The starting design is a nanobody set against a putative endolysin from Melvirus, whose sequence here may represent a single domain.

Target: MQIKYDYQELKSFIHELLDKISIASNRPGIYKSHVAEVLLMIAAHESKGTEYREQLGGGPAKGIFQIEPETHDSIWDNSDIIHEVAKSCGIRRNVDLLENDDVYSVFMARMYIAMDSNPCPKPPSYKNMAKYCKEYWNRTGKATWEKYNDDYMAYKRGDI

Starting design: QVQLQESGGGLVQPGGSLRLSCIASGRIDSIRATGWFRQVPGKERTFVSGITKSGSSAYYVNSVKGRFTISRDRAKNTVYLQMNSLKPEDTAVYYCAAFGRDEPSAYWGQGTQVTVSS

This is the structural model for those sequences.
Amino acid sequence: MQIKYDYQELKSFIHELLDKISIASNRPGIYKSHVAEVLLMIAAHESKGTEYREQLGGGPAKGIFQIEPETHDSIWDNSDIIHEVAKSCGIRRNVDLLENDDVYSVFMARMYIAMDSNPCPKPPSYKNMAKYCKEYWNRTGKATWEKYNDDYMAYKRGDI
Amino acid sequence: QVQLQESGGGLVQPGGSLRLSCIASGRIDSIRATGWFRQVPGKERTFVSGITKSGSSAYYVNSVKGRFTISRDRAKNTVYLQMNSLKPEDTAVYYCAAFGRDEPSAYWGQGTQVTVSS
Repeated sequence: MQIKYDYQELKSFIHELLDKISIASNRPGIYKSHVAEVLLMIAAHESKGTEYREQLGGGPAKGIFQIEPETHDSIWDNSDIIHEVAKSCGIRRNVDLLENDDVYSVFMARMYIAMDSNPCPKPPSYKNMAKYCKEYWNRTGKATWEKYNDDYMAYKRGDI
Repeated sequence: QVQLQESGGGLVQPGGSLRLSCIASGRIDSIRATGWFRQVPGKERTFVSGITKSGSSAYYVNSVKGRFTISRDRAKNTVYLQMNSLKPEDTAVYYCAAFGRDEPSAYWGQGTQVTVSS
């Protein structure tokens, strides 16, 4: 029942959704093309874009960005902007949406990235984007920045 | 720089209609989206409706869905807000905002007053 999006479909979905959120919240910085591309790289690595939304091997992570419920709650509890942005967009806190609601998942991933005081890297450096994903998104995990970069490029080519 | 000019506000009875216009000038090729916001005195400015440059993605706050329609005339660099079935709670100053590619802030018009009153 899960829709699998190819690279262009997921890219368009993320870009359009962030654009909507930025307008509705009057926060233009929520949508920048390079931030949308960082989220696309995370999804390519974490779930092969949209291949799965449950954690392989039975762990707690959910959705196309593989966000754990504990992380979801931490974002809501600690983000300076999430409550105002969510209200502007008609989004309500609901951990049960994390697995299967891709709109909610993109929103949560974007709010997580917004908590980072360091700016997202800009094109043309996909290497720097991948290093950002490793350093901020997957700091304590086993994946390497090379893996983030390789997964993104494979997804872009249609290999995954 | 982008300059925006709203027009079309006024006084209307409940159930009536108004059409707001937002004309953009200047570096309009940098605009990725245009939105309408409204503000009641003493309260913060709130989102009403938005439309992307392509015009294929229109967004509305829930309280105006089915009553308000946003549209774009690309030839005139104008965004419209058709407001039907107006209610007293729609009374506000309506502002047009333009969102530029990679810009830190939106560009704003001066606002147009909409008053819905018996």

Residues are numbered sequentially along each chain, without an antibody numbering scheme. All structures and changes in binding described here come from computation, and none has been measured.

The binder sits on a helical stretch of the target and the loop that follows it. In CDR1, its Arg32 forms a salt bridge with the target's Asp19, hydrogen-bonds to Ser22 and the backbone of Pro28, and rests against Tyr31. The binder's Ala33, Phe47 and Phe99 gather around the target's Ile23, with Phe47 also covering Ala24 and Phe99 reaching Asn26 and Pro28. Framework residues Phe37 and Trp108 flank that same Asn26, while Tyr59 in CDR2 lies along the target's Lys20.

## Tyr59Leu and Ala106Phe

The first design replaces Tyr59, which lies against the target's Lys20, and Ala106 in CDR3, which grazes the target's Asn26 and Pro28. Predicted affinity decreases sharply, and no reliable binding pose emerges. Leucine may cover the lysine's long side chain less well than a flat ring does, or phenylalanine may crowd the loop; the two effects cannot be separated.

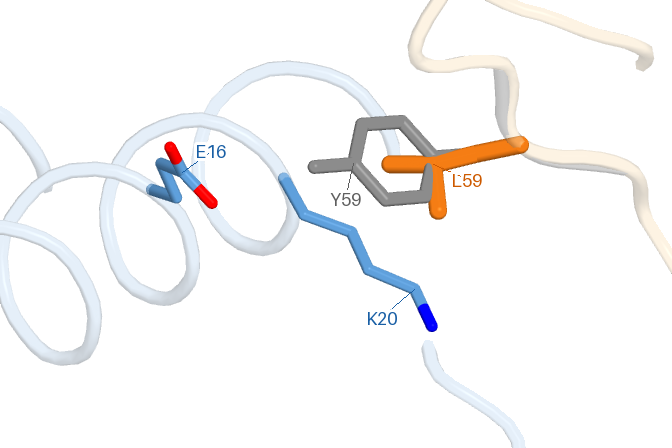
Tyr59Leu, laid onto the earlier pose near the target's Glu16 and Lys20, with the old side chain gray, the new one orange and target residues blue. These views use one predicted model apiece and draw its polar contacts as dashes; the description keeps to bonds found in a majority of the models.

## Arg101Ile

Arg101, in the binder's CDR3, has no lasting contact with the target. With isoleucine in its place, the nanobody is more likely to bind, by the model, and this becomes the working design. Ile101 makes no lasting contact either, so the interface does not explain the gain. An effect on the shape or charge of CDR3 is possible.

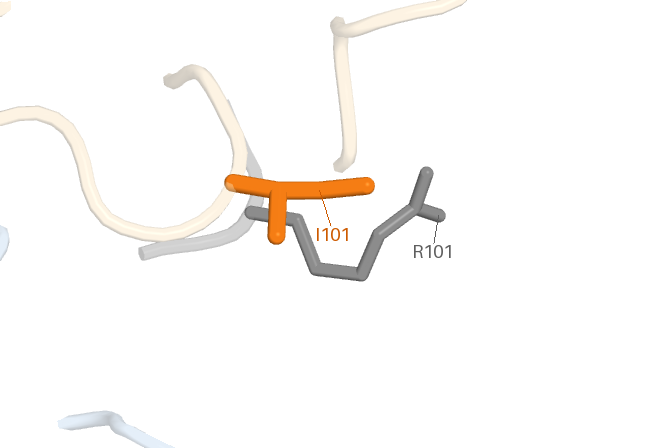
Arg101Ile, with no target residue close enough to be drawn.

## Ala106Ile

Here the binder's Ala106, lightly touching the target's Asn26 and Pro28, is replaced on its own. The change is predicted to be very harmful, leaving the binder without a dependable placement. Isoleucine branches right next to the backbone, which may be awkward here, and it offers no hydrogen bond to the polar Asn26.

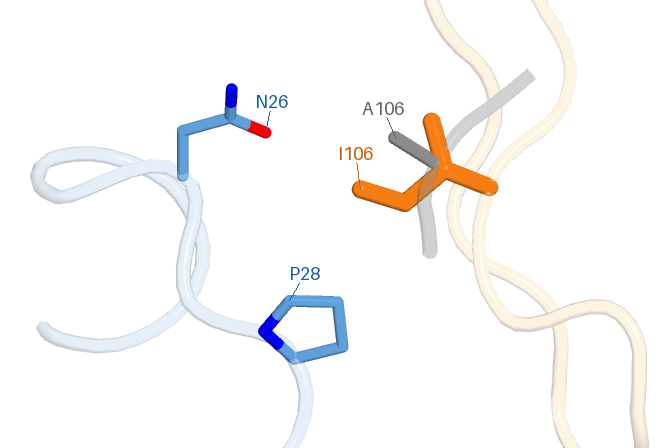
Ala106Ile beside the target's Asn26 and Pro28.

## Gly35Met and Ser57Asn

Both original residues only brush the target: Gly35 in CDR1 at Ile23, and Ser57 in CDR2 at Glu16. This design is far less likely to bind, by the model, and its pose is uncertain. A glycine can matter for the space it leaves, so methionine may intrude where Ile23 sits, although Asn57 could also be responsible.

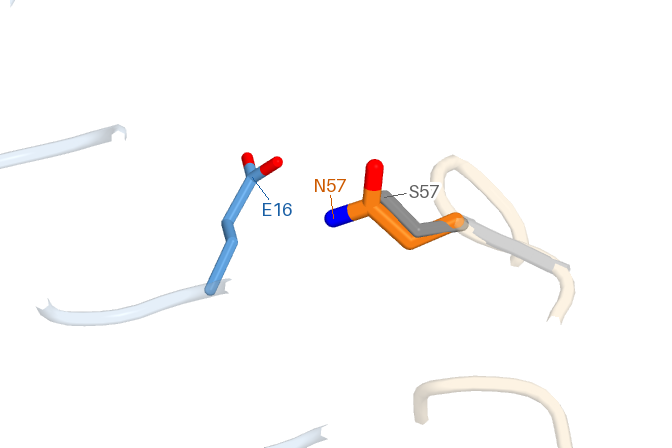
Ser57Asn, laid onto the earlier pose near the target's Glu16.

## Ala33Pro and Phe99Tyr

The binder's Ala33 and Phe99 both press on the target's Ile23, and Phe99 also meets Asn26 and Pro28. Replacing them brings a large decrease in predicted affinity, with no trustworthy pose. Proline removes a backbone hydrogen-bond donor and could distort CDR1, while tyrosine adds a hydroxyl to a largely nonpolar contact. Either might upset the fit.

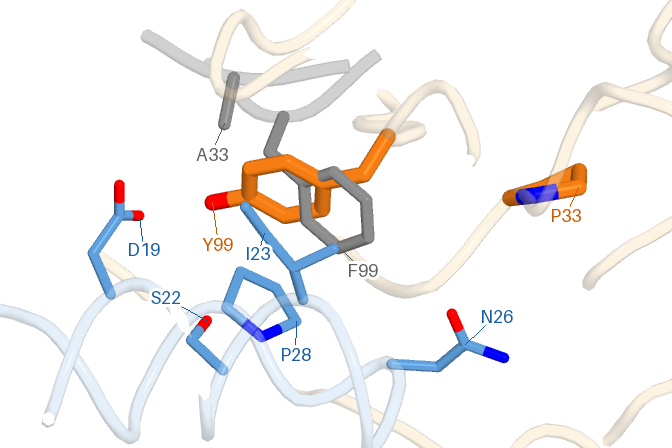
Phe99Tyr and Ala33Pro with the target's Asp19, Ser22, Ile23, Asn26 and Pro28.

## Gly35Met and Phe99Ser

This design enlarges Gly35, at the edge of the target's Ile23, and shrinks Phe99, which covers Ile23, Asn26 and Pro28. The pair is predicted to be severely harmful, and the model cannot place the binder with confidence. Methionine evidently does not make up for the missing ring, and it may cause trouble of its own.

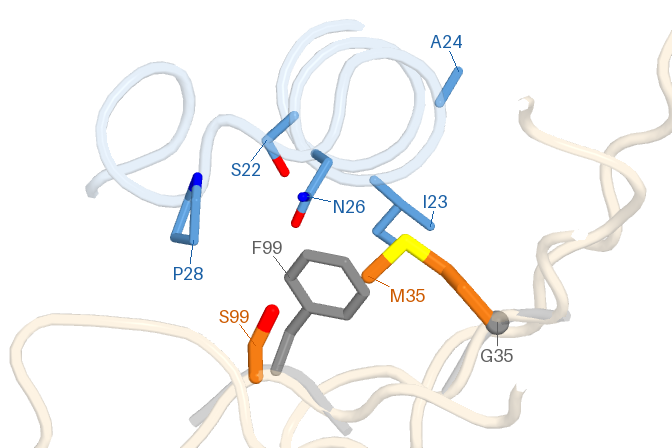
Phe99Ser and Gly35Met, laid onto the earlier pose near the target's Ser22, Ile23, Ala24, Asn26 and Pro28.

## Ser105Lys

Ser105 in CDR3 makes glancing contact with the target's Pro28. Lysine here is predicted to be harmless but brings no clear gain, so the working design keeps serine. Lys105 touches Pro28 just as lightly, suggesting that the extra length and charge extend into solvent.

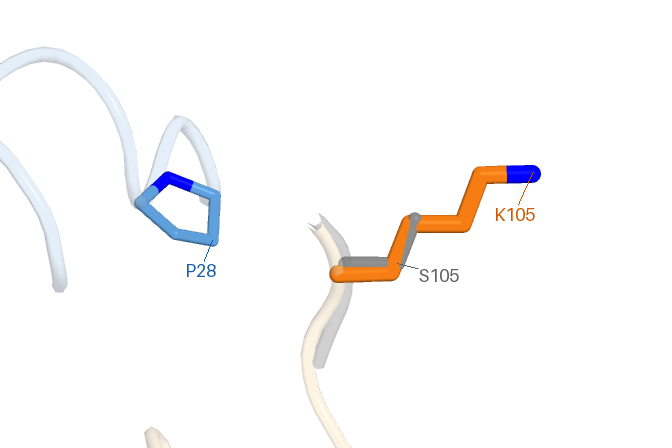
Ser105Lys near the target's Pro28.

## Thr52Gly

In the working design, Thr52 of CDR2 rests against the target's Asp19. When it becomes glycine, predicted affinity decreases. Gly52 only skims Asp19 and Ile23. The likely cost is lost packing beside the salt bridge made by the binder's Arg32, perhaps along with a more flexible CDR2.

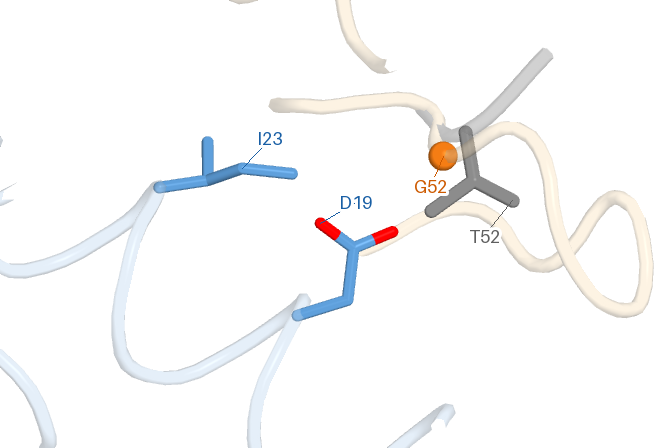
Thr52Gly with the target's Asp19 and Ile23.

## Arg32Trp and Tyr59Trp

Tryptophan replaces both Arg32, which engages the target's Asp19, Ser22, Pro28 and Tyr31, and Tyr59, which now lies against Ile23 as well as Lys20. By the model, the resulting design is much less likely to bind, and it finds no convincing pose. Tryptophan cannot reproduce arginine's salt bridge or its spread of hydrogen bonds. That is a plausible cause, though the larger ring at position 59 may also fit badly.

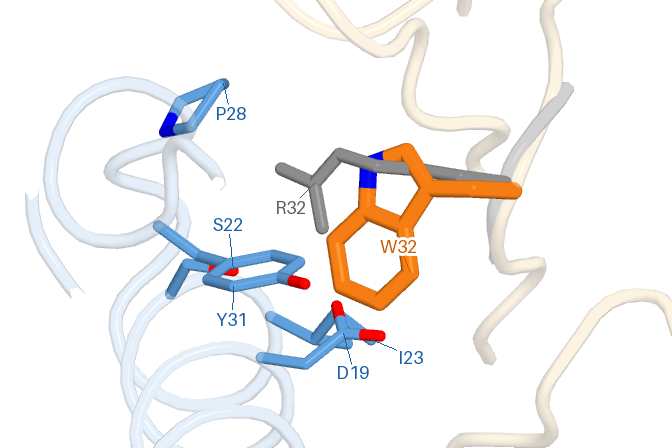
Arg32Trp, laid onto the earlier pose among the target's Asp19, Ser22, Ile23, Pro28 and Tyr31.

## Glu103Ser and Pro104Asp

Glu103 and Pro104, neighbors in CDR3, each have only a faint contact with the target's Pro28. Predicted affinity increases with these replacements, and both enter the working design.

Asp104 forms a salt bridge with the target's Lys32, while Ser103 brushes Pro28, Gly29 and Lys32. The binder's unchanged Asp102 also gains hydrogen bonds to the side chain and backbone of the target's Ser33. Moving the negative charge along by one residue and removing a rigid proline probably lets the loop settle against this polar patch, but neither replacement can be credited alone.

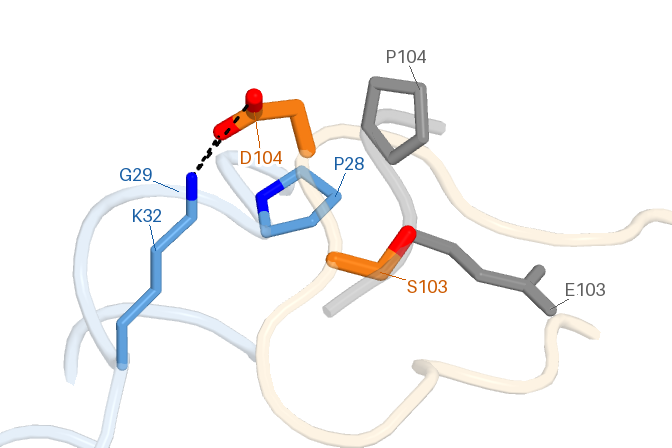
Pro104Asp and Glu103Ser with the target's Pro28, Gly29 and Lys32.

## Ser54Asn

Ser54 in CDR2 has no persistent partner on the target. Asparagine leaves predicted affinity essentially unchanged and is not carried forward. It finds no partner either, as one would expect for an exchange of small polar residues outside the interface.

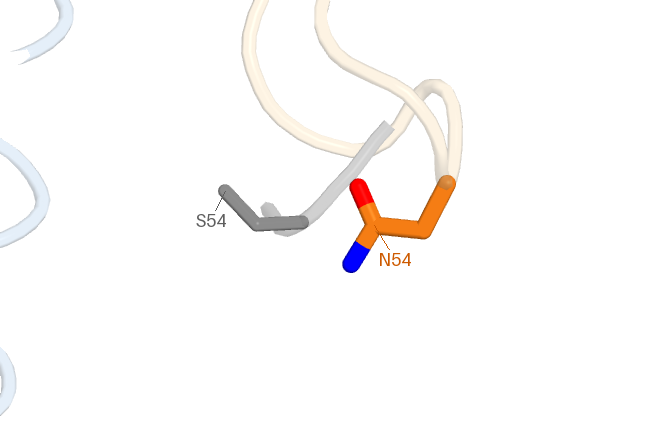
Ser54Asn, with the old binder laid onto the new pose and no target residue near enough to be drawn.

## Arg32His and Ala33Asn

These replacements alter adjacent CDR1 residues: Arg32, with its network to the target's Asp19, Ser22, Pro28 and Tyr31, and Ala33, which sits against Ile23. They are predicted to be strongly harmful, and the binder's position becomes uncertain. Histidine is shorter than arginine and mostly uncharged, so it probably cannot sustain the network. Asparagine may add to the problem by placing a polar group against Ile23.

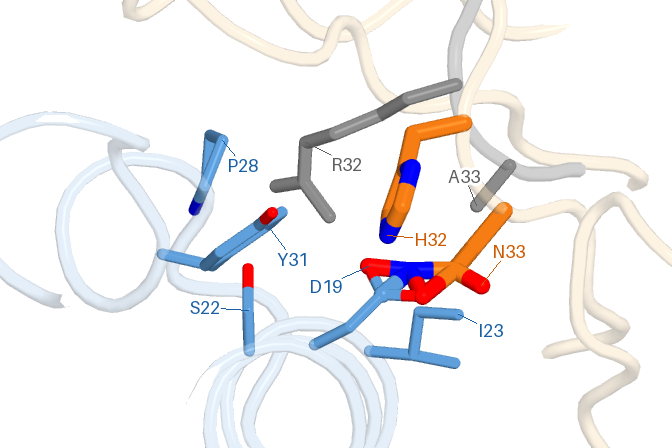
Arg32His and Ala33Asn with the target's Asp19, Ser22, Ile23, Pro28 and Tyr31.

## Phe99Ile and Asp102Gly

Within CDR3, Phe99 spans the target's Ile23, Asn26 and Pro28, and Asp102 hydrogen-bonds to Ser33. Predicted affinity falls steeply when both are replaced, and no well-defined complex results. Isoleucine is hydrophobic but lacks the ring's breadth, while glycine gives up the carboxylate and may loosen the loop. How the loss divides between them is unknown.

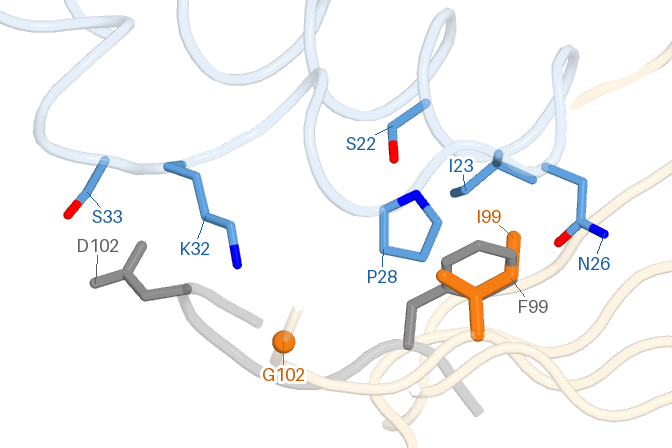
Phe99Ile and Asp102Gly with the target's Ser22, Ile23, Asn26, Pro28, Lys32 and Ser33.

## Gly100Ile and Ala106Lys

The binder's Gly100 makes no regular contact with the target, and Ala106 now just grazes Pro28. Together, the replacements are predicted to be helpful, and the working design takes both.

Lys106 hydrogen-bonds to the side chain and backbone of the target's Asn26 and lies along Pro28. Unlike the isoleucine and phenylalanine tried here earlier, lysine has a slender, flexible chain ending in a hydrogen-bond donor, which may be why it fits. Ile100 has no stable target contact, but it could contribute by stiffening CDR3, so the gain cannot be assigned to Lys106 alone.

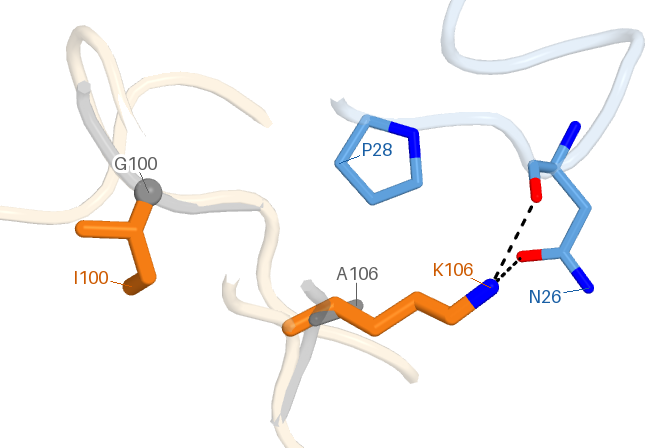
Ala106Lys and Gly100Ile near the target's Asn26 and Pro28.

## Ser105Ile and Lys106Arg

Ser105 lightly touches the target's Pro28, while Lys106 rests on Pro28 and hydrogen-bonds to Asn26. With isoleucine and arginine in their places, the design is about as likely to bind, by the model, and the working design stays as it is. Ile105 remains peripheral. Arg106 loses the bond to the backbone of Asn26 but keeps one to its side chain and packs against both Asn26 and Pro28. Either long, basic residue seems able to serve here.

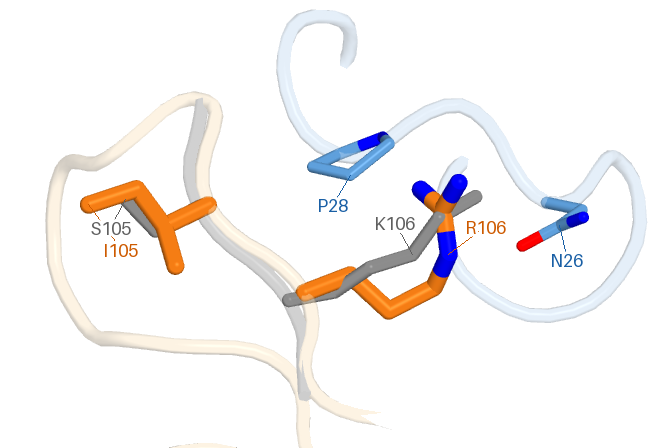
Lys106Arg and Ser105Ile with the target's Asn26 and Pro28.

## What this target wants

The best design carries Gly100Ile, Arg101Ile, Glu103Ser, Pro104Asp and Ala106Lys, all in CDR3. Its predicted affinity is far higher than that of the starting design, and its interface is modelled with confidence.

Final design: QVQLQESGGGLVQPGGSLRLSCIASGRIDSIRATGWFRQVPGKERTFVSGITKSGSSAYYVNSVKGRFTISRDRAKNTVYLQMNSLKPEDTAVYYCAAFIIDSDSKYWGQGTQVTVSS

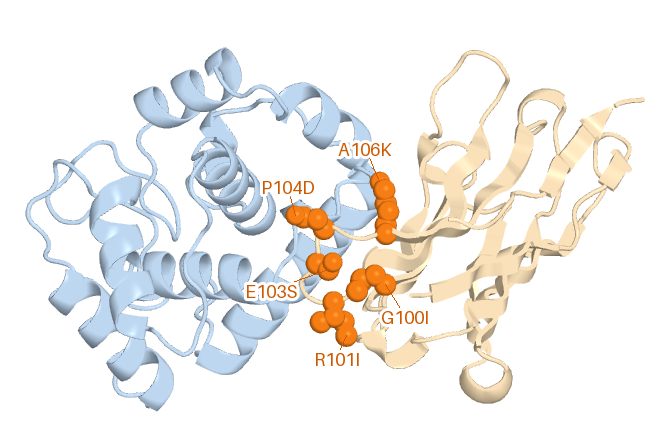
The whole final complex, with the target pale blue, the binder pale orange and the side chains that differ from the start as orange spheres.

The predictions favor keeping the original core. On the binder, that means arginine at 32 for the target's Asp19, Ser22, Pro28 and Tyr31, and a close nonpolar fit around the target's Ile23 from Ala33, Phe47, Tyr59 and Phe99. Binder residues Phe37 and Trp108 flank the target's Asn26 in both the starting and final designs, though they are never varied.

Around that core, the predictions favor matched polar groups in CDR3: aspartate at 102 for the target's Ser33, aspartate at 104 for its Lys32, and lysine or arginine at 106 for its Asn26 and Pro28. The best design also has serine at 103 and isoleucines at 100 and 101, the latter pair without lasting target contact. Binder positions 54 and 105 tolerate the replacements tried.

The clearest things to avoid are isoleucine at 106 and glycine at 52, each predicted to be harmful on its own. Every design that alters the binder's Arg32, Ala33, Gly35, Tyr59 or Phe99 also has much lower predicted affinity, but those replacements all come in pairs, so the case for preserving any one of these residues is less certain.